# Nanobody variants against sulfur carrier protein ThiS

The target is sulfur carrier protein ThiS from a Bacteroidales bacterium.

Target sequence: MKIKVNNREKIMPENISITELVKLLNYSDTVGIALALEQEVVPKSDWDKTFLKDGANITIIQATCGG

Starting nanobody, numbered sequentially along its chain: QVQLQESGGGLVQAGGSLRLSCAASGSSLSNYAVGWYRQAPGKEREFVAGIDSGGSTAYADSVKGRFTISRDNAKNTVYLQMNSLKPEDTAVYYCAVTRPGRGLSLLELLAKMLYWGQGTQVTVSS

Predicted starting complex, target first:
């Protein structure tokens, strides 16, 4: 399965969830992470039940928010 | 429709400074979240710094303490002050904006940018 993560193509196993993607990308700590699928934010509570299709476009942002 | 123009890029020696500007036309930035992103050849696009309409900021760990984002709503412009530049900071820098969504944090807004500038090249030599 070919997807885009942060404007770069990646090859991933078929039919993985967002939770599985985050693990495969080595995000061991999800504090300070936001994720959007096709320009729509996916809250962390939905990651386990959101499955990716071929050609998915994912944006992952990790940052320190100090306010 | 908002249109974005980056400026201030160039060639600089390591340890130097640059100030990038993101000037908007066609709409006021006062209600937008604004972010700076960078992409080097063969790498993913990387978040650098963001600022919401209320002035709250976020930074990537790789630039925190060296880069400062600010906004001047009267000039309809967002700035990125880049100090202590390293060769690893070499990239095309893009500004991008999105409107606030109901219930979204700054970090979530930074993941869903709608309008992008064309980019400005920053090259840091050793």
């Amino acid at each position: 399965m070919k997807i885009k993560v942060n404007n770069r193509e990646k090859i991933m196993p078929e039919n993985i969830s967002i939770t599985e993607l985050v693990k495969l990308l080595n995000y061991s700590d999800t504090v300070g992470i936001a994720l959007a699928l096709e320009q729509e934010v996916v809250p962390k509570s939905d990651w386990d039940k959101t499955f990716l299709k071929d050609g998915a476009n994912i944006t992952i942002i990790q940052a320190t928010c100090g306010g | 429709q908002v249109q974005l123009q980056e400026s201030g890029g160039g060639l600089v020696q390591a340890g130097g400074s640059l100030r990038l500007s993101c000037a908007a036309s066609g709409s006021s930035l006062s209600n937008y979240a604004v972010g700076w992103y960078r992409q080097a050849p063969g790498k993913e696009r990387e978040f650098v710094a963001g600022i919401d309409s209320g002035g709250s900021t976020a930074y990537a760990d790789s630039v925190k303490g060296r880069f400062t984002i600010s906004r001047d709503n009267a000039k309809n412009t967002v700035y990125l002050q880049m100090n202590s530049l390293k060769p690893e900071d070499t990239a095309v820098y893009y500004c991008a904006v999105t409107r606030p969504g109901r219930g979204l944090s700054l970090l979530e807004l930074l993941a869903k940018m709608l309008y992008w500038g064309q980019g400005t090249q920053v090259t840091v030599s050793s």

All structures and binding outcomes here are computed predictions, not measurements.

## CDR3 and the target's strands

Q: Is replacing binder Leu104 with Gly and Glu108 with Phe predicted to favour binding?

A: No, it is strongly unfavourable, and the starting design remains the reference, the best design so far. Both original CDR3 residues rest against target Val41. Gly removes a side chain and Phe exchanges a charge for a bulky ring, but the variant has no reliable pose to show which matters.

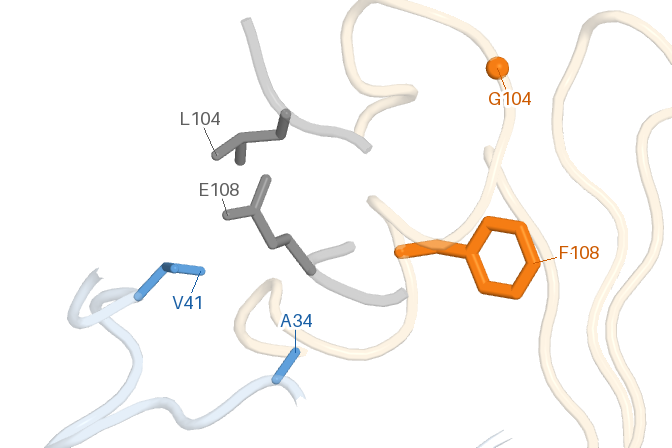
Leu104 to Gly and Glu108 to Phe, overlaid on the reference pose near target Ala34 and Val41, with old side chains gray, new ones orange and target residues blue. The close-ups each come from a single predicted structure, whose polar contacts are dashed; only those that persist from model to model count as bonds in the text.

Q: How do binder Leu104 to Ile and Leu107 to Phe together alter predicted recognition of the target?

A: Recognition worsens greatly, and the reference stands. Leu107 lies against target Gly32, Ile33, Ala34, Ile61 and Ala63, a largely nonpolar surface suited to an aliphatic chain. Phe may be too bulky there, although the model cannot place this variant confidently and Ile104 could also contribute.

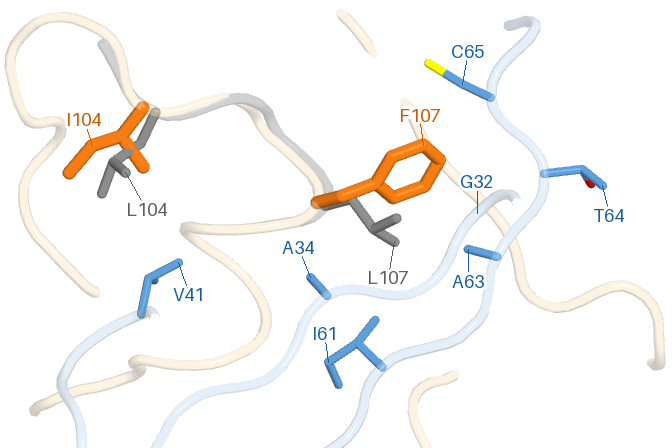
Leu104 to Ile and Leu107 to Phe, with target Ala34, Val41, Ile61 and Ala63.

Q: With binder Ala111 changed to Ile, is predicted binding stronger or weaker?

A: Much weaker, so Ala111 stays. Its methyl group touches target Ala34, and with Ile no dependable pose emerges. This replacement acts alone, and since Ile is also nonpolar, its size or shape is the likely difficulty.

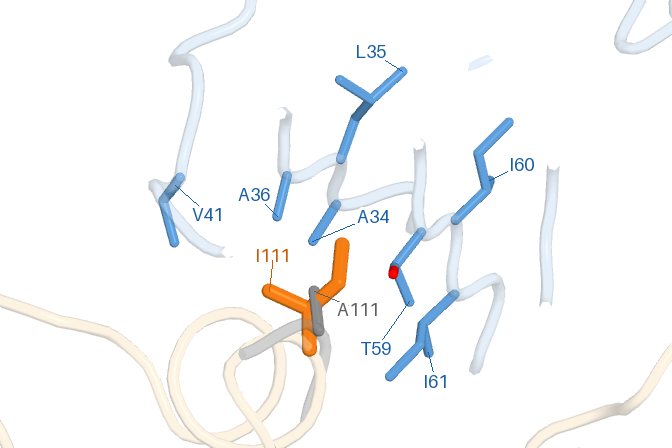
Ala111 to Ile, with target Ala34, Leu35, Ala36 and Ile61.

Q: Going by the predictions, would I regret ordering binder Leu107 to Ile with Lys112 to Arg?

A: No, predicted binding improves, and this variant becomes the reference. Ile107 keeps Leu's contacts with target Gly32, Ala34, Ile61 and Ala63, and touches Cys65 in place of Ile33. Arg112 retains the positive charge and leans on target Val41 as Lys did. Earlier branching at 107 may fit the surface better, but either replacement could supply the gain.

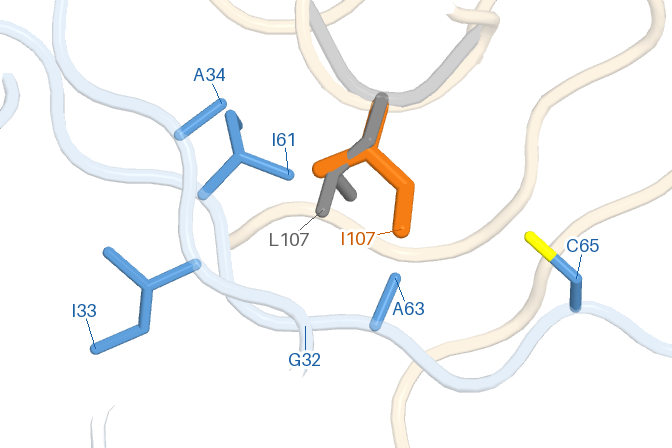
Leu107 to Ile, with target Gly32, Ile33, Ala34, Ile61, Ala63 and Cys65.

Q: Could you say whether binder Leu104 to Val with Glu108 to Asp is a favourable change in the model?

A: It is neutral, and neither replacement is kept. Val104 loses steady contact with target Val41. Asp108 still reaches Val41 but not Ala34, which Glu touches in this reference, and binder Ala111 slips off target Ile61. These contacts appear dispensable, at least while 108 remains acidic.

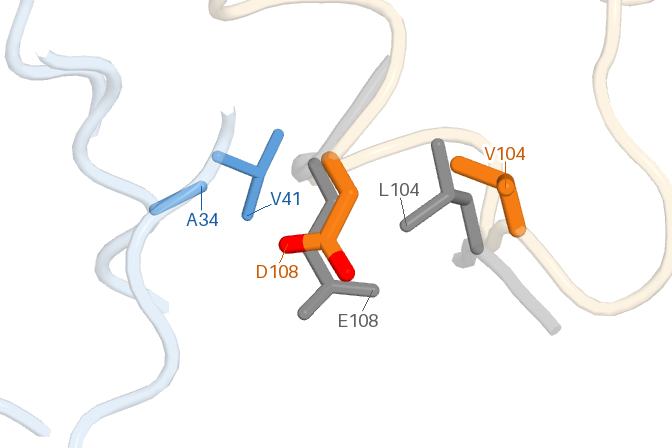
Leu104 to Val and Glu108 to Asp, with target Ala34 and Val41.

Q: What do binder Glu108 to Phe and Leu110 to Ile do to modelled recognition?

A: Recognition becomes far worse, leaving the reference unchanged. Glu108 sits against target Ala34 and Val41, and Leu110 against Ile61, but the variant cannot be positioned with confidence. Phe108 has now appeared in both this failed pairing and the first, which casts suspicion on it without clearing Ile110.

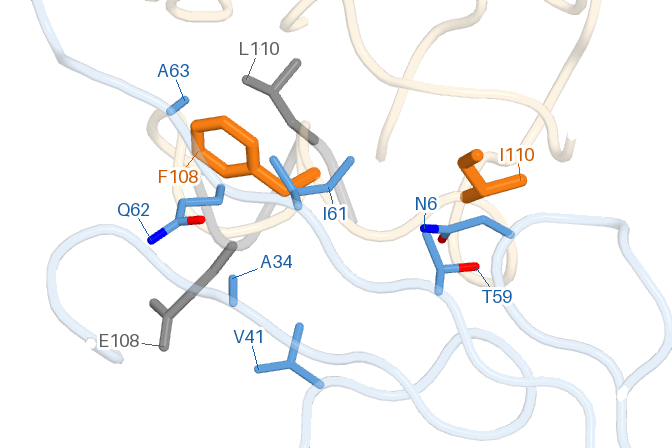
Glu108 to Phe and Leu110 to Ile, overlaid on the reference pose near target Ala34, Val41 and Ile61.

Q: Pick the word for predicted binding after binder Ala111 to Val: stronger or weaker?

A: Neither; it is about equal, and Ala stays for now. Val adds target Leu35, Ala36, Thr59 and Ile60 to Ala's contacts with Ala34 and Ile61. Meanwhile, binder Leu104 and Arg112 leave target Val41, and Glu108 leaves Ala34, perhaps cancelling the benefit. The site seems to have room for Val, though Ile failed in the starting design.

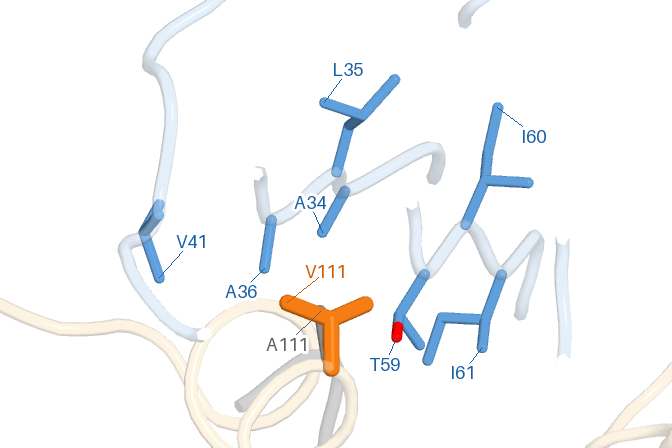
Ala111 to Val, with target Ala34, Leu35, Ala36, Thr59, Ile60 and Ile61.

Q: Is binder Glu108 to Val an order I would regret, judging by predicted binding?

A: Probably; predicted binding gets much worse, and Glu108 stays. Its neighbours, target Ala34 and Val41, are nonpolar, yet Val yields no trustworthy pose. Since Asp was tolerated, a carboxylate may be useful here, although the contacts reveal no charged partner for it.

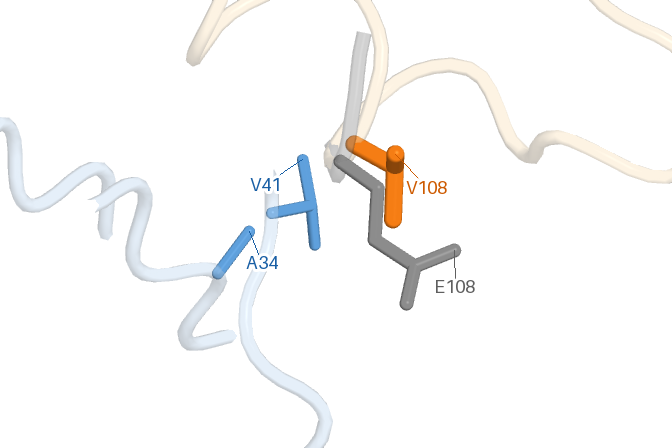
Glu108 to Val, with target Ala34 and Val41.

Q: Does the model favour binder Leu110 to Val with Ala111 to Asn?

A: No, the pair is highly unfavourable and is dropped. Both original residues touch target Ile61, and Ala111 also meets Ala34. Shortening 110 could weaken that packing, while Asn brings a polar amide to a nonpolar surface. With no credible pose, both explanations remain conjecture.

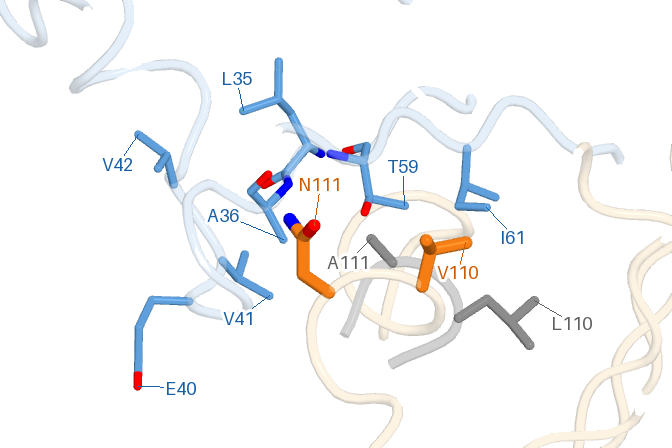
Leu110 to Val and Ala111 to Asn, overlaid on the reference pose near target Leu35, Ala36 and Ile61.

## CDR2 and the target's C-terminal end

Q: How does binder Thr57 to Trp alter predicted recognition?

A: Recognition improves greatly, making this variant the reference. Thr57, in CDR2, offers only a backbone hydrogen bond to the backbone of target Gly66. Trp keeps that bond and packs along Cys65, Gly66 and Gly67. Glycines leave the backbone exposed, which plausibly suits a broad, flat ring. The gain comes despite binder Ala58 losing target Cys65, Glu108 losing Ala34 and Ala111 losing Ile61.

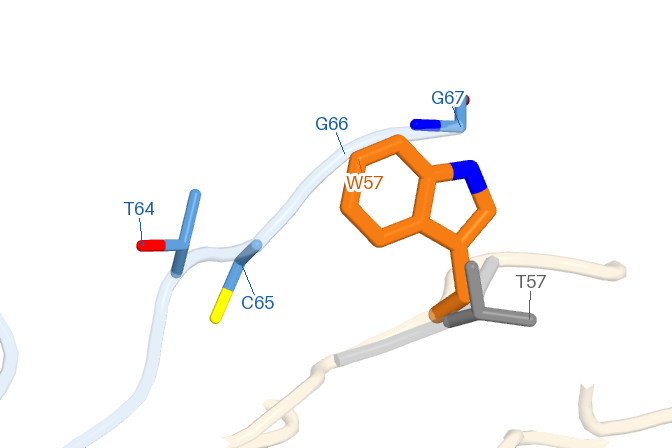
Thr57 to Trp, with target Thr64, Cys65, Gly66 and Gly67.

Q: Is binding predicted to be stronger or weaker with binder Trp57 to Asp and Ile107 to Trp?

A: Far weaker, so the reference holds. Asp57 has no lasting contact with the target, forfeiting both ring packing and the backbone bond. Trp107 retains target Ile61 and Ala63 but loses Gly32, Ile33 and Ala34.

Binder Tyr59 also loses its backbone bond to target Thr64, Phe47 leaves Ala63 and Leu104 leaves Val41, while Leu114 gains contact with target Gln39. The hold on the target's tail appears to loosen, and either replacement may contribute.

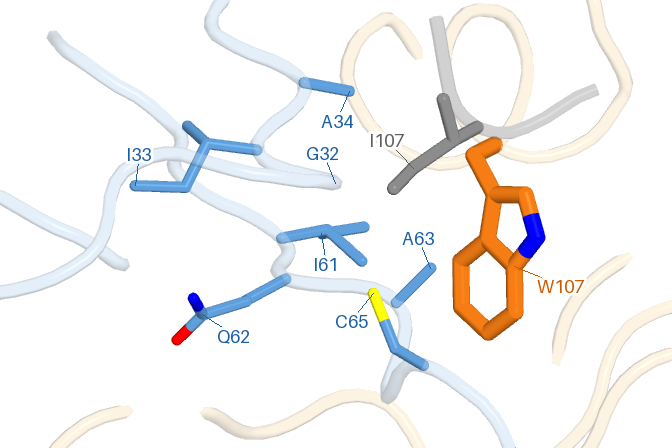
Ile107 to Trp, with target Gly32, Ile33, Ala34, Ile61 and Ala63.

## CDR3 around target Ala34 and Val41

Q: Would the predictions make me regret ordering binder Ala111 to Val with Leu114 to Asp?

A: No, predicted binding improves, and both replacements enter the reference. Val111 extends Ala's contact with target Ala34 to Leu35, Ala36, Thr59, Ile60 and Ile61. Position 114 only grazes target Gln39, whether Leu or Asp. Val was neutral on its own before Trp57 arrived, so the gain could reflect Asp114, the new background or the combination.

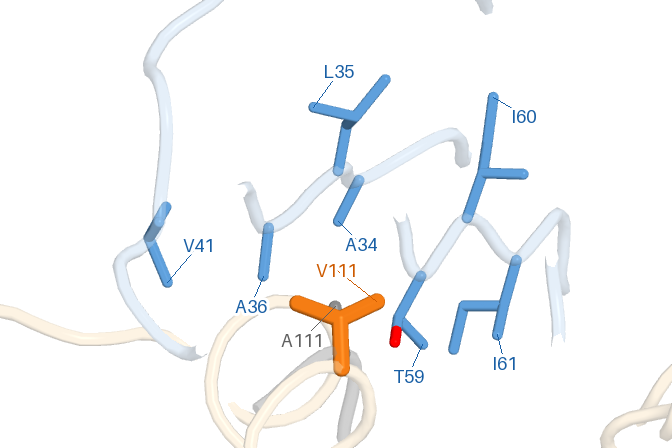
Ala111 to Val, with target Ala34, Leu35, Ala36, Thr59, Ile60 and Ile61.

Q: Could you tell me whether binder Glu108 to Tyr is favourable for predicted binding?

A: No, it is very unfavourable, and Glu108 is retained. Glu touches target Val41, whereas the Tyr variant finds no convincing pose. Phe, Val and Tyr all accompany large losses here and Asp does not, suggesting that charge matters more than added nonpolar surface.

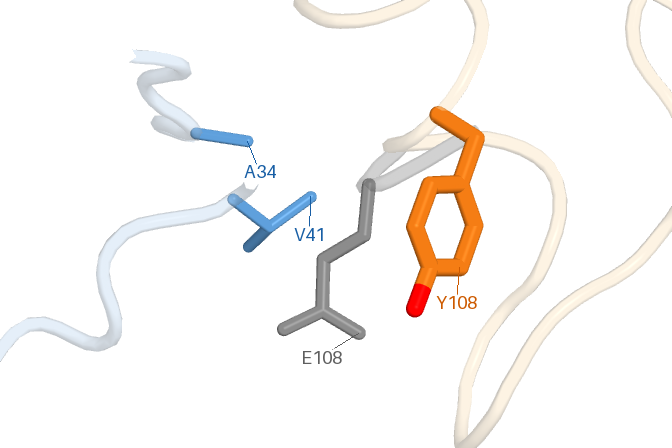
Glu108 to Tyr, overlaid on the reference pose near target Ala34 and Val41.

Q: How does modelled recognition respond to binder Val111 to Phe with Arg112 to Met?

A: It worsens sharply, and the reference stays. Phe111 keeps most of Val's contacts, trading target Ile60 for Val41, and Met112 touches Val41 as Arg did.

Farther away, framework hydrogen bonds break: binder Gln39 to target Asn7, Gly42 to Arg8, and Glu44 to Asn6. Glu44 bonds to Asn7 instead, and binder Ile107 gains target Ala63. The larger ring may shift the whole nanobody, though losing the charge at 112 could also matter.

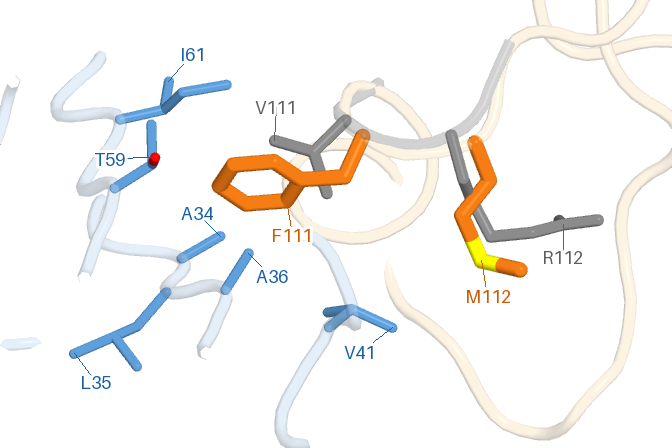
Val111 to Phe and Arg112 to Met, with the reference binder overlaid on the variant's pose near target Ala34, Val41 and Ile61.

## CDR2 together with CDR3

Q: Stronger or weaker: what is predicted for binder Trp57 to Thr with Val111 to Ser?

A: Much weaker, and neither is adopted. Thr57 keeps the backbone bond to target Gly66 but gives up packing from Thr64 to Gly67. Small, polar Ser111 touches only Ala34 and Ile61. Binder Ile107 trades target Ile33 for Ala63, Glu108 gains Ala34, and Arg112 gains target Gln39, evidently without compensating. The earlier benefit of Trp57 suggests that its removal explains at least part of the loss.

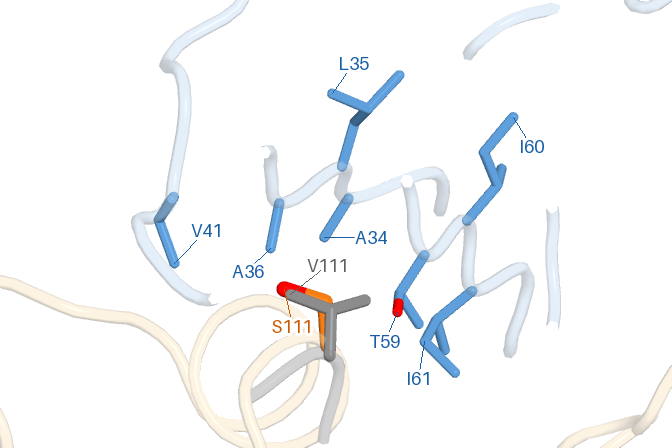
Val111 to Ser, with target Ala34, Leu35, Ala36, Thr59, Ile60 and Ile61.

Q: On predicted binding, might I regret ordering binder Trp57 to Tyr with Leu110 to Arg?

A: Probably; predicted binding falls steeply, and the reference is kept. Tyr offers a smaller ring to the target's tail, and Arg puts a charge where Leu meets target Ile61. The charge is a plausible problem, but the pose is too uncertain to tell, and Tyr57 is never tested alone.

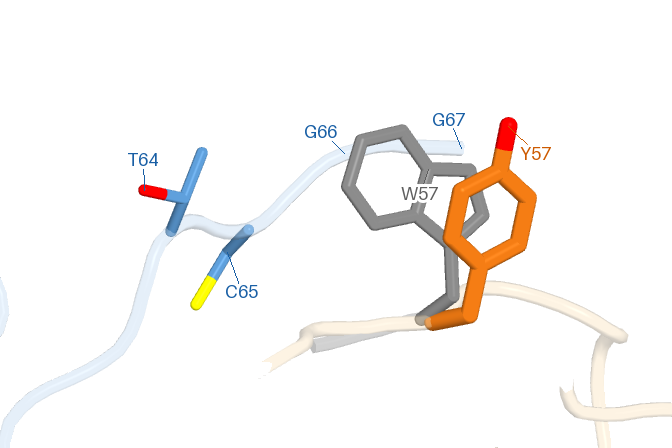
Trp57 to Tyr, overlaid on the reference pose near target Thr64, Cys65, Gly66 and Gly67.

## CDR3 positions 100 and 109

Q: Is binder Pro100 to Arg with Leu109 to Asp a favourable change, as modelled?

A: Yes, it is favourable, and the variant becomes the reference. Neither position touches the target consistently, before or after. Elsewhere, binder Ile107 loses target Ile33 and Arg112 loses Val41, so the contacts do not explain the gain. An effect on the loop's shape or exposed surface is possible.

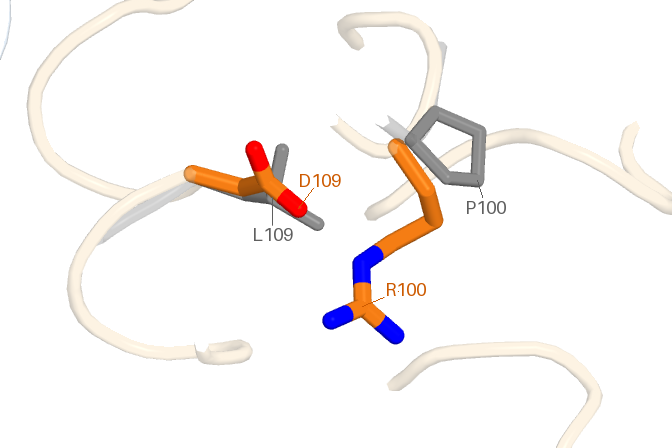
Pro100 to Arg and Leu109 to Asp, with no target residue near enough to be drawn.

## What the target wants from a binder

The best design overall is this last reference, which has a confidently modelled interface and is predicted to bind far better than the start. It carries Trp57, Arg100, Ile107, Asp109, Val111, Arg112 and Asp114.

Final sequence: QVQLQESGGGLVQAGGSLRLSCAASGSSLSNYAVGWYRQAPGKEREFVAGIDSGGSWAYADSVKGRFTISRDNAKNTVYLQMNSLKPEDTAVYYCAVTRRGRGLSLIEDLVRMDYWGQGTQVTVSS

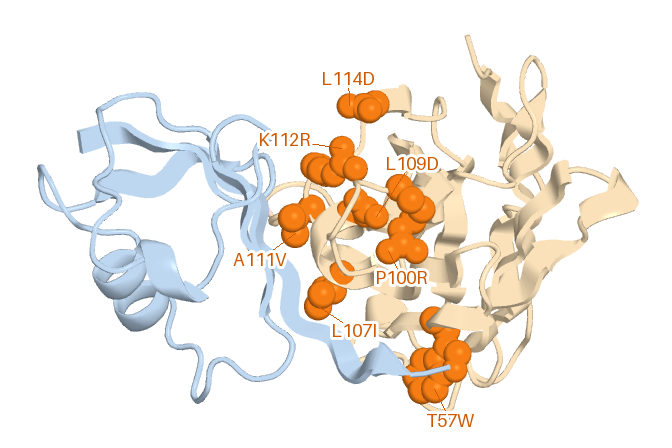
The final complex, with the target pale blue, the binder pale orange and side chains that differ from the start as orange spheres.

The predictions favour Trp at binder position 57, covering target Thr64 to Gly67, as the clearest single gain. In CDR3, they favour modest aliphatic side chains: Ile107 against target Gly32, Ala34, Ile61 and Cys65, Leu110 against Ile61, and Val111 against Ala34 to Ala36 and Thr59 to Ile61. Position 108, beside target Val41, does best when acidic. The other charged replacements appear in improved designs only as members of pairs.

Unchanged binder residues support these positions, though none is tested by replacement. Gln39, Gly42, Glu44 and Arg45 hydrogen-bond to target Asn6, Asn7 and Arg8, and Glu44 forms a salt bridge with Lys10. Binder Phe47 covers target Ile61 and Ala63, Tyr59 and Asp61 bond to Thr64, and the Met113 backbone bonds to target Gln39.

The predictions argue against giving up Trp57, placing Val or an aromatic residue at 108, and enlarging 111 beyond Val. Rings at 107, polar residues at 111 and replacements of Leu110 also fare poorly, but always alongside another change, so those warnings are less certain.